Design review of an antibody Fv against ribonuclease P protein

The target was the protein component of ribonuclease P from Lachnospiraceae, part of the enzyme that trims precursor tRNAs. The site lay across two helices and the neighbouring loops, including the chain's C-terminal end.

Target sequence, possibly a single domain: MKNKDFQIIYKEGKSYANKYLVMYIRENNTDHNRLGISVSKKVGNSIVRHRLTRLIRESYRLQEEHFKRGLDIVVIAKNSAKGKSYHDIESALLHLGSLHEIIE

Starting Fv: VH: QVQLQQPGAELVKPGASVKLSCKASGYTSTFVYMHWVKQRPGRGLEWIGRIFVEFDRTAYNEKFKSKATLTVDKPSSTAYMALSSLTSADSAVYYCARIDIGGGKTSSYWGQGTTLTVSS VL: QAVVTQESALTTSPGETVTLTCRSSTGAVIRGNPGNWVQEKPDHLFTGLIGGSGRRFPGVPARFSGSLIGDKAALTITGGQTEDEAIYFCALRHDRVRVFGGGTKLTVL

Backbone model:
């Protein structure tokens, strides 16, 4: 996803947050999803940010079949996500999916 | 391997309430959706609702919002559906149907159903 | 109020390919809603076949596949077998709500 896509979703999208993540969603009128991930420099150094990005991307990749299709999705890692396990991130992602009512 | 255990039958009087159970055995560490489904002869299947067990979050068919309440007891791995103000229209077979998700897997399991008879 | 429509009955023969369809009165099935498919055998034996992603659940034979055909969800049985004789239900999702079709009785002769 391009930076302009992020700005549209932040402005017009629906959002929920939990302890570790924030999720924005917006309908895109297609039959597939697009994922954007944002981890700010405030969360940690490049090693920390790359790890969190990978955990979120891998969790989403393995679970996306359970998500409603036709969505642009942006996931933002919060500072509290630093150092958390794959299972913690997967749980946080699925929790946000349930709050948005997009998990089947 | 998960198995879902439901009582075979319940007999209740009109106006009463009942709490139907669905006990899971063969526990997994994945996230669980428990769905409830009503079947009457000649009327097919009706989706009542589901509960996302880990987060205790429910969704209901609007038709059943005032009739059914879904809960879970995590320590006993037992899901419940309470049905209130029973009438003869509530006589049906009720199934629990479980979707386990997590770790890149999705699995489906069905109970054998509880036959609810509402009769005076 | 959505109505989900399926063929009431279909007949096939062993080795033949058969396609069951599932249509919603409230919209096309093409926007990320390929439908769930469930098999009912005697006596009240339900088996999930196809999840909402259109993928088979673990242990479901490869001859079963879920797809979209035009504005309908479809279950295709490629090389059907005598044990495939059953009632097949689809469920279509609109938002958080699922609506079942009336079921298709598949006879294998």
């Amino acid at each position: 996803m391009k930076n302009k896509d992020f700005q549209i979703i932040y402005k017009e999208g629906k959002s929920y947050a939990n302890k570790y993540l924030v999720m924005y969603i917006r309908e895109n009128n297609t039959d597939h999803n697009r994922l954007g991930i944002s981890v700010s420099k405030k969360v940690g150094n490049s090693i920390v940010r790359h790890r969190l990005t990978r955990l979120i991307r891998e969790s989403y990749r393995l679970q996306e079949e359970h998500f409603k299709r036709g969505l642009d999705i942006v996931v933002i890692a919060k500072n509290s996500a630093k150092g958390k396990s794959y299972h913690d991130i997967e749980s946080a992602l699925l929790h946000l999916g349930s709050l948005h009512e997009i998990i089947e | 391997q998960v198995q879902l255990q439901q009582p075979g039958a319940e007999l209740v009087k009109p106006g009463a309430s009942v709490k139907l159970s669905c006990k899971a055995s063969g526990y997994t560490s994945t996230f669980v959706y428990m769905h409830w489904v009503k079947q009457r002869p000649g009327r097919g299947l009706e989706w009542i609702g589901r509960i996302f067990v880990e987060f205790d979050r429910t969704a209901y068919n609007e038709k059943f919002k005032s009739k059914a309440t879904l809960t879970v007891d995590k320590p006993s791995s037992t899901a419940y559906m309470a049905l209130s103000s029973l009438t003869s229209a509530d006589s049906a077979v009720y199934y629990c149907a479980r979707i386990d998700i997590g770790g890149g897997k999705t699995s489906s399991y069905w109970g054998q159903g509880t036959t609810l008879t509402v009769s005076s | 109020q959505a109505v989900v429509t399926q063929e009431s009955a279909l007949t096939t023969s062993p080795g033949e390919t058969v396609t069951l369809t599932c249509r919603s009165s409230t919209g096309a099935v093409i926007r990320g809603n390929p439908g769930n498919w469930v098999q009912e055998k005697p006596d009240h034996l339900f088996t999930g076949l196809i999840g909402g992603s259109g993928r088979r659940f673990p242990g479901v034979p490869a001859r079963f596949s879920g797809s979209l055909i035009g504005d309908k969800a479809a279950l295709t049985i490629t090389g059907g077998q005598t044990e495939d004789e059953a009632i097949y239900f689809c469920a279509l999702r609109h938002d958080r709500v699922r609506v079942f079709g009336g079921g298709t009785k598949l006879t294998v002769l």

All structures and binding outcomes were computed, and none was measured. Antibody residues carry H: or L: for the heavy or light chain and are numbered sequentially along each, while unprefixed residues belong to the target. Each step mutated the reference, meaning the best design so far, which stayed in place unless a replacement is stated.

Step 1. There was reason to expect that H:R57V/L:R31K/L:R98M weakened binding. In CDR-H2, H:Arg57 had rested against Ser98 and Leu99, which a short valine might not reach. The light-chain arginines had only brushed Arg69 and Glu104. The variant could not be placed reliably, leaving the cause uncertain.

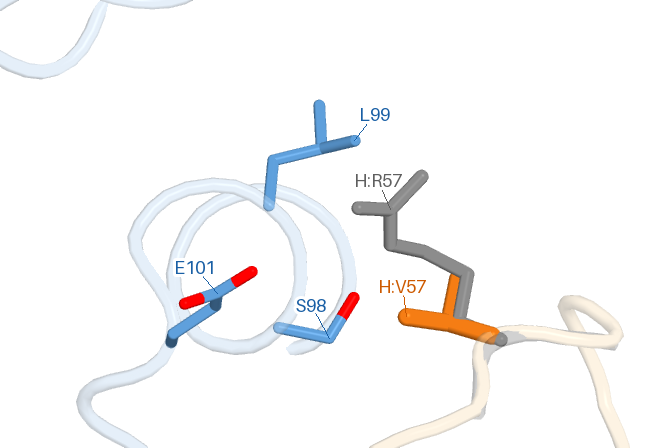
H:R57V overlaid on the reference pose, with the old side chain gray, the new one orange, and target residues Ser98, Leu99 and Glu101 blue. Each close-up shows one of several predicted models, with close polar atoms joined by dashes; the text counts only contacts that most of the models share.

Step 2. H:F31D/H:G102L/H:G104V was a large predicted regression from the reference. In CDR-H1, H:Phe31 had covered Glu90, Ser91 and Leu94, where aspartate would bring negative charge beside an acid and a hydrophobic side chain. Both CDR-H3 glycines had grazed Gln63 and Glu90. No dependable pose emerged to distinguish repulsion from crowding.

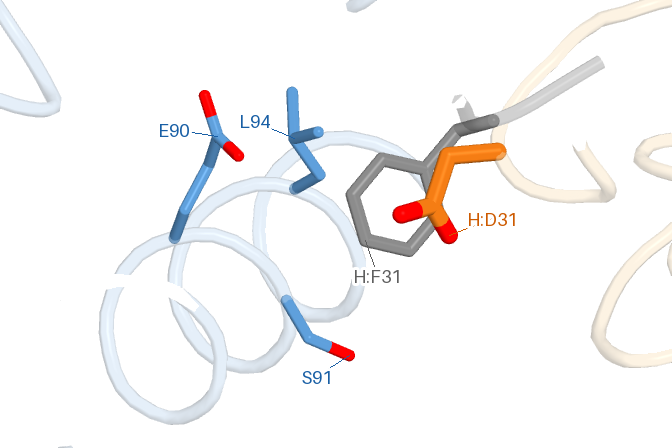
H:F31D overlaid on the reference pose, with Glu90, Ser91 and Leu94.

Step 3. In silico, H:G104V/L:S53T/L:R55M/L:R96Y left affinity about unchanged. L:Tyr96 gave up the arginine's salt bridge to Glu101, and H:Val104 and L:Thr53 made no lasting contact. Possibly in compensation, L:Met55 packed against Glu65 and the H:Gly103 backbone hydrogen-bonded to Gln63. Tolerance of H:G104V here suggested that the other mutations mattered more in step 2.

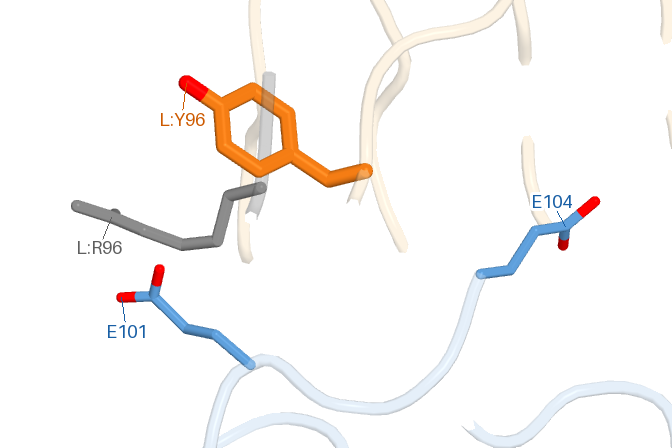
L:R96Y with Glu101 and Glu104.

Step 4. L:G52L/L:S53D/L:R98N was expected to weaken binding. In CDR-L2, L:Ser53 had sat against Glu65, so aspartate would pair like charges, while leucine added bulk next door. L:Arg98 had offered positive charge near Glu104. Without a trustworthy pose, these explanations remained inferences.

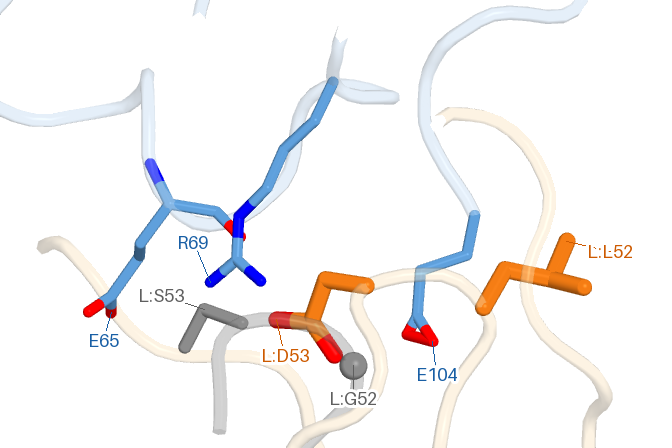
L:S53D/L:G52L with Glu65, Arg69 and Glu104.

Step 5. H:F55Y/H:G103K/L:R55W fell far behind the reference in predicted binding. H:Phe55 had lain on Leu94 and His95, the H:Gly103 backbone had hydrogen-bonded to Glu90, and L:Arg55 had skimmed Glu65. An added hydroxyl or the bulkier replacements may have fitted poorly, but the model found no convincing arrangement.

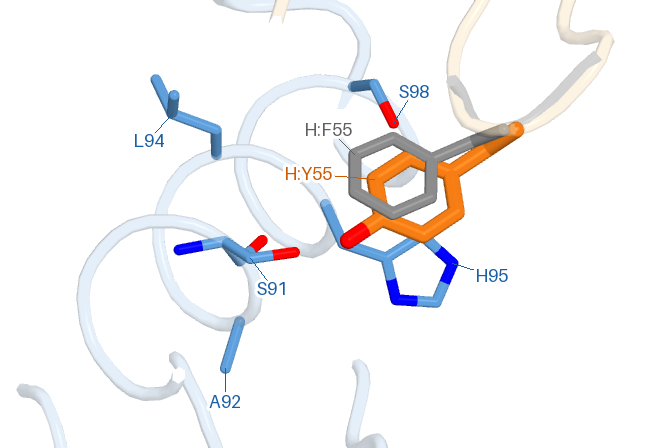
H:F55Y overlaid on the reference pose, with Ser91, Leu94, His95 and Ser98.

Step 6. Computed affinity dropped sharply with H:F55L/H:G102Q/L:G52K. Leucine removed the ring that had met Leu94 and His95, and long side chains replaced two glycines with little or no target contact. Those glycines may have served loop shape, although the pose was too uncertain to tell.

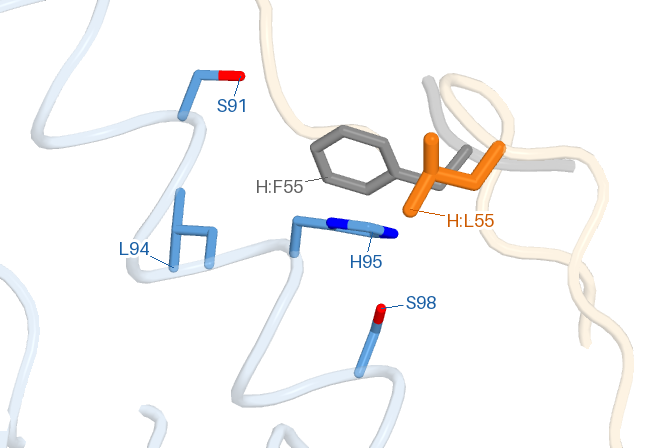
H:F55L overlaid on the reference pose, with Leu94 and His95.

Step 7. The model gave reason to expect weaker binding from H:G102S/L:D95R/L:R96Q. In CDR-L3, glutamine could not preserve the L:Arg96 salt bridge to Glu101, and L:Asp95 had made no stable contact. No reliable pose resulted. Since step 3 had tolerated losing that bridge, suspicion also fell on replacing H:Gly102 again.

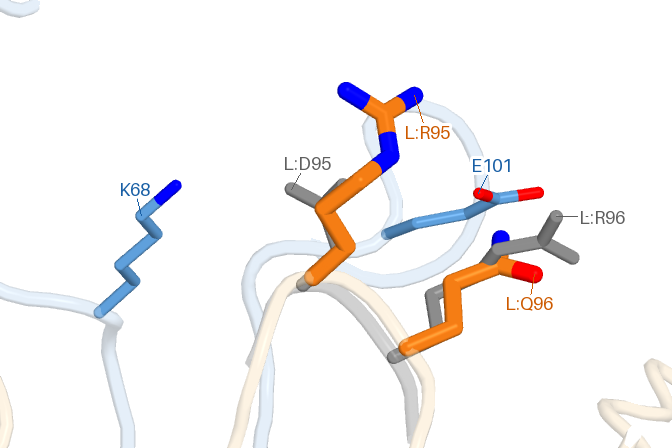
L:R96Q/L:D95R overlaid on the reference pose, with Lys68 and Glu101.

Step 8. H:F31L/H:Y33F/H:I101L was a large predicted improvement and became the reference. H:Leu31 kept Glu90 and Leu94 but released Ser91, which hydrogen-bonded to H:Glu54. H:Phe33 held Ile103 and exchanged Glu104 for His66. H:Leu101 still packed against His66, trading its Leu94 contact for a backbone hydrogen bond to Gln63. The reshaped nonpolar side chains probably fitted this patch better, though none could be credited alone.

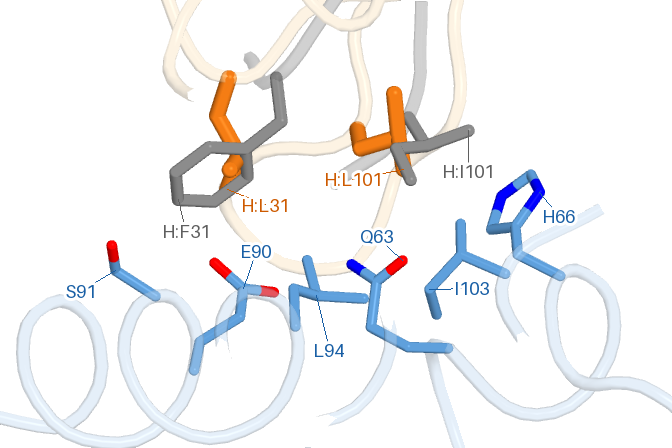
H:I101L/H:F31L with Gln63, His66, Glu90, Ser91 and Leu94.

Step 9. In silico, H:F33L/H:F52M/H:L101Y/L:R93E lowered affinity greatly. It removed the rings lying against His66, Leu94, Ser98 and Ile103 and enlarged H:Leu101. It also reversed the charge of L:Arg93, which had formed a salt bridge with Glu104. Repulsion there was plausible, but no credible pose was available to show it.

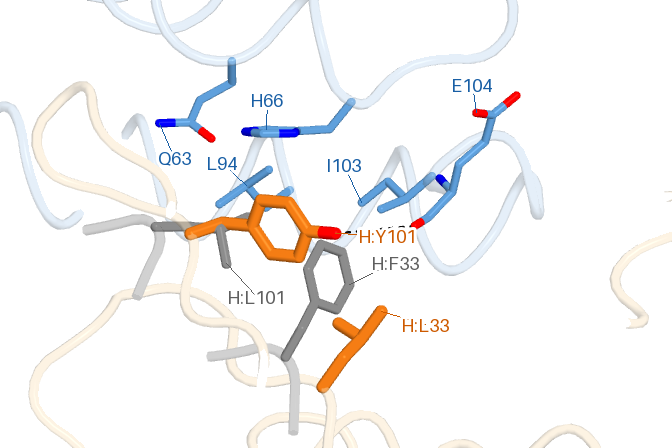
H:L101Y/H:F33L with Gln63, His66, Leu94 and Ile103.

Step 10. Binding was expected to weaken with H:L101V/L:G32E/L:R93Y/L:R96L. H:Val101 still touched Gln63 and His66 but lacked the backbone hydrogen bond. L:Tyr93 merely packed against Glu104, losing the salt bridge and the bonds to the target backbone, while H:Arg57 and L:Arg98 also lost hydrogen bonds. New bonds from L:Glu32 to His32 and Arg69, and wider packing by L:Leu96, apparently did not compensate.

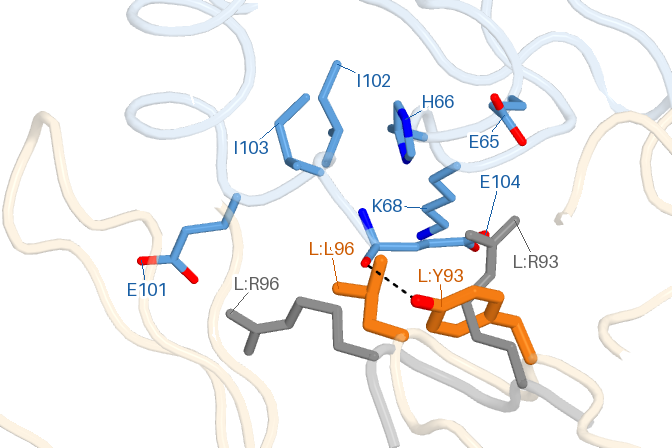
L:R96L/L:R93Y with Glu65, Lys68, Ile102 and Glu104.

Step 11. H:L101D/L:R93Q/L:D95N/L:R96I marked a steep predicted decline from the reference. Aspartate put a charge where leucine had packed against His66, and both replaced arginines had contacted the acidic Glu104. Either change could have been costly, and the complex could not be modelled with confidence.

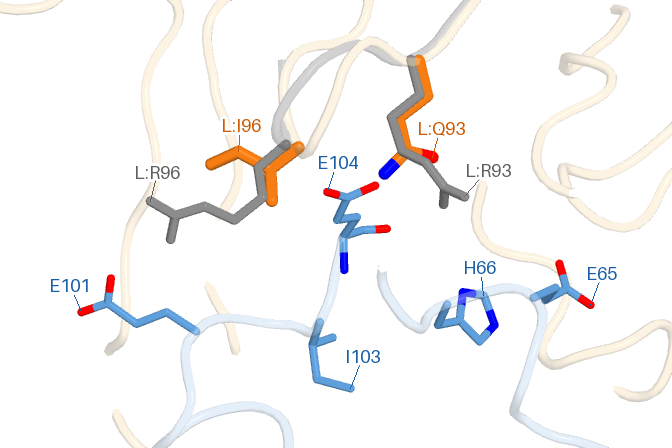
L:R96I/L:R93Q overlaid on the reference pose, with Glu65, Glu101 and Glu104.

Step 12. Modelled affinity was much lower for H:L31A/H:L101A/L:D95Y. The alanines removed most of the side chains that had covered Glu90, Leu94 and His66, whereas L:Asp95 had hardly reached Glu104. Lost packing seemed the likeliest cause, though the pose was unresolved.

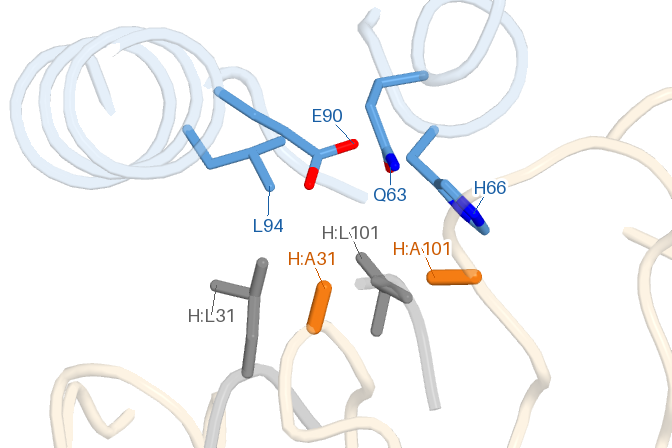
H:L101A/H:L31A with Gln63, His66, Glu90 and Leu94.

Step 13. There was reason to expect stronger binding from H:F52L/L:P34Y/L:H94Y/L:D95N, which became the reference. The contacts did not explain the gain. H:Leu52 only grazed Ser98 and Ile103, where phenylalanine had packed, neither tyrosine engaged the target steadily, and H:Arg57 lost a hydrogen bond to Ser98. L:Asn95 did remove a negative charge near Glu104, which may have helped.

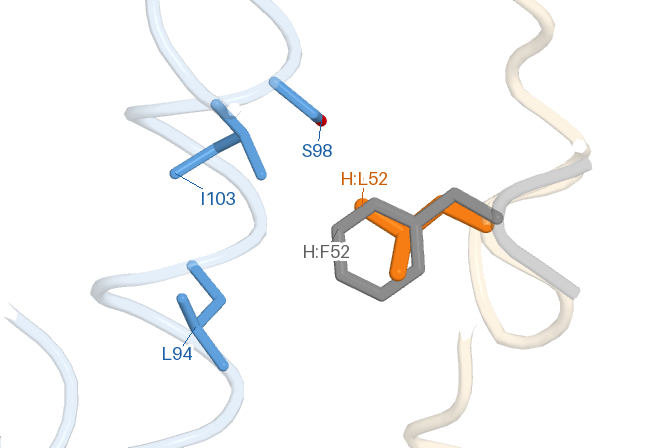
H:F52L with Leu94, Ser98 and Ile103.

Step 14. H:R50F/H:L52N/H:G104K/L:R96K was a predicted regression. H:Phe50 lost the arginine's hydrogen bond to the Ile103 backbone, H:Asn52 scarcely met Ser98, and L:Lys96 contacted Glu104 without bridging to Glu101. H:Lys104 reached Leu62, Tyr86 and Glu90, but the pose shifted, separating H:Phe33 from His66 and H:Glu54 from Ser91. The new contacts seemingly did not repay those losses.

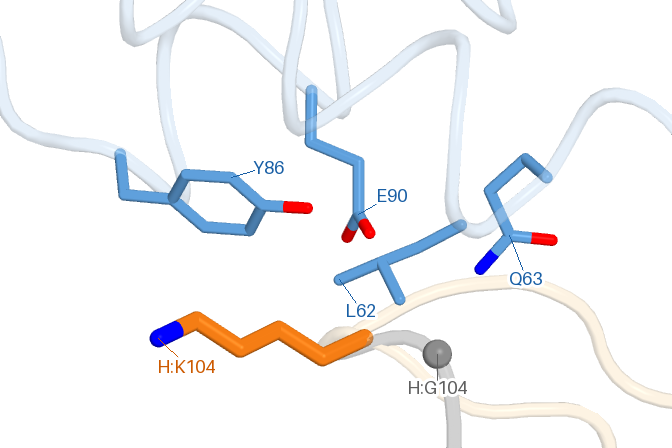
H:G104K with Leu62, Gln63, Tyr86 and Glu90.

Step 15. In silico, H:G103S/L:R31Y/L:S53T/L:R98G cut affinity substantially. H:Ser103 retained the backbone bond to Glu90, and L:Tyr31 stayed marginal at Arg69. L:Thr53 left Glu65, which L:Tyr34 took up, and H:Glu54 lost Ser91. L:Gly98 forfeited the arginine's hydrogen bond to the Glu104 backbone, a plausible contributor given that L:S53T had been tolerated in step 3.

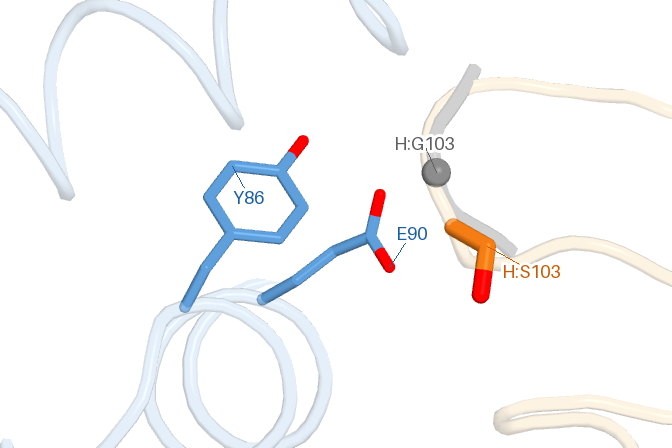
H:G103S with Tyr86 and Glu90.

Step 16. Much weaker binding was expected from H:L31F/H:L52F/L:N95D/L:R98L. The restored phenylalanines regained their starting contacts, L:Asp95 lay near Glu101, and L:Leu98 let go of Glu104. The pose moved, adding a salt bridge from L:Arg31 to Asp31 but losing the links from H:Phe33 to His66, H:Arg50 to Ile103 and H:Gly103 to Glu90. Local packing gains thus appeared to matter less than overall placement.

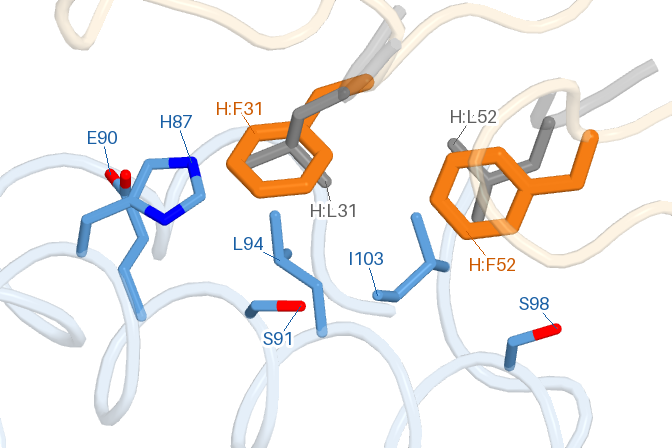
H:L31F/H:L52F with Glu90, Ser91, Leu94 and Ser98.

Step 17. H:L31N/L:S53T/L:N95D trailed the reference in predicted binding. H:Asn31 kept only Leu94, L:Thr53 again left Glu65, and L:Asp95 sat close to the like-charged Glu104, probably at a cost. L:Tyr34 gained contacts with Glu65 and Arg69, but H:Glu54 and H:Arg57 lost hydrogen bonds to Ser91 and Ser98.

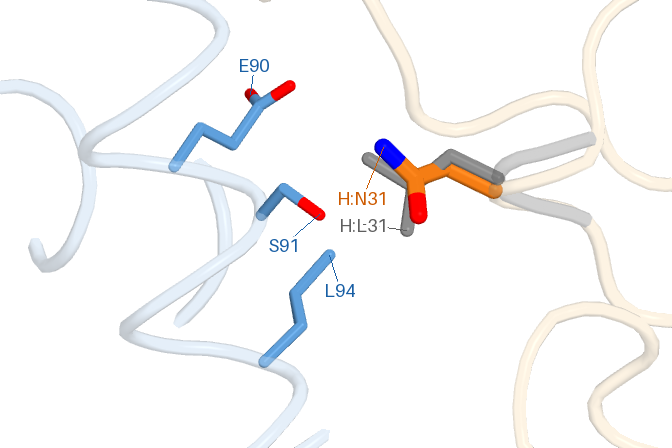
H:L31N with Glu90, Ser91 and Leu94.

Step 18. Computed affinity rose with H:D100E/L:V29G/L:R31I, which became the reference. In CDR-L1, L:Ile31 formed a backbone hydrogen bond to Arg69, perhaps helped by removing a positive charge beside it. H:Glu100 and L:Gly29 had no steady contact, so any effect was presumably indirect. H:Leu31 moved from Glu90 to Ile103, H:Phe55 gained Ser98 and H:Arg57 gained Glu101, while H:Phe33 lost His66 and H:Arg50 lost its Ile103 bond.

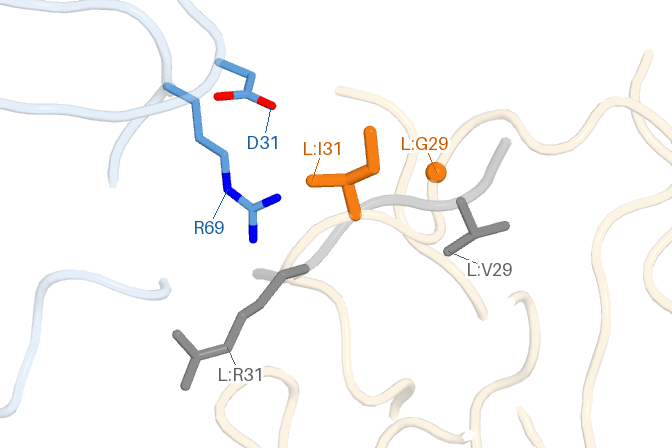
L:R31I/L:V29G with Asp31 and Arg69.

The best design was that of step 18, which also carried the mutations of steps 8 and 13. It had a confidently modelled interface and was predicted to bind far better than the starting Fv.

Final Fv: VH: QVQLQQPGAELVKPGASVKLSCKASGYTSTLVFMHWVKQRPGRGLEWIGRILVEFDRTAYNEKFKSKATLTVDKPSSTAYMALSSLTSADSAVYYCARIELGGGKTSSYWGQGTTLTVSS VL: QAVVTQESALTTSPGETVTLTCRSSTGAGIIGNYGNWVQEKPDHLFTGLIGGSGRRFPGVPARFSGSLIGDKAALTITGGQTEDEAIYFCALRYNRVRVFGGGTKLTVL

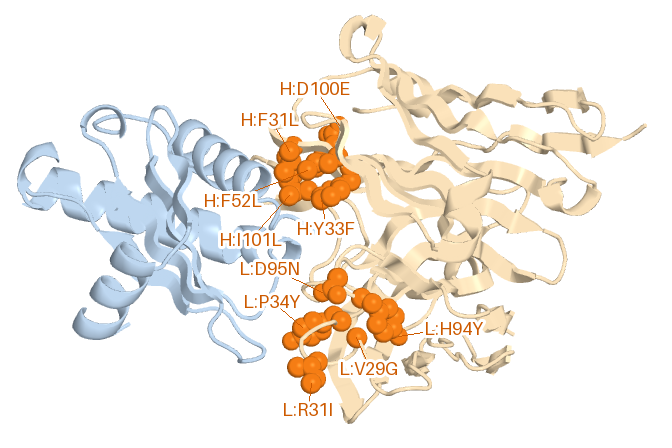
The final complex, with the target pale blue, the binder pale orange, and side chains changed from the start as orange spheres.

The predictions favored a nonpolar heavy-chain surface over His66, Leu94, Ser98 and Ile103: leucine at H:31 and H:101, with phenylalanine at H:33 and H:55. They also favored a glycine-rich CDR-H3, whose backbone bonded to Glu90 and Gln63 while H:Thr106 bonded to His66. Around the acidic Glu65, Glu101 and Glu104, the preferred side chains were hydrogen-bond donors, namely L:Ser53 and arginines at L:55, L:93, L:96 and L:98, with H:Arg57 reaching Ser98 and Glu101. The arginines at L:55 and L:96 appeared the more replaceable. Uncharged residues were favored at L:31 beside Arg69 and at L:95 beside Glu104.

The changes to avoid, by the same predictions, were small or polar residues at H:31 and H:101, replacement of H:Gly102, H:Gly103, H:Phe55, L:Arg93 or L:Arg98, and acids facing the target's glutamates. Because every step combined mutations, each of these preferences remained an inference.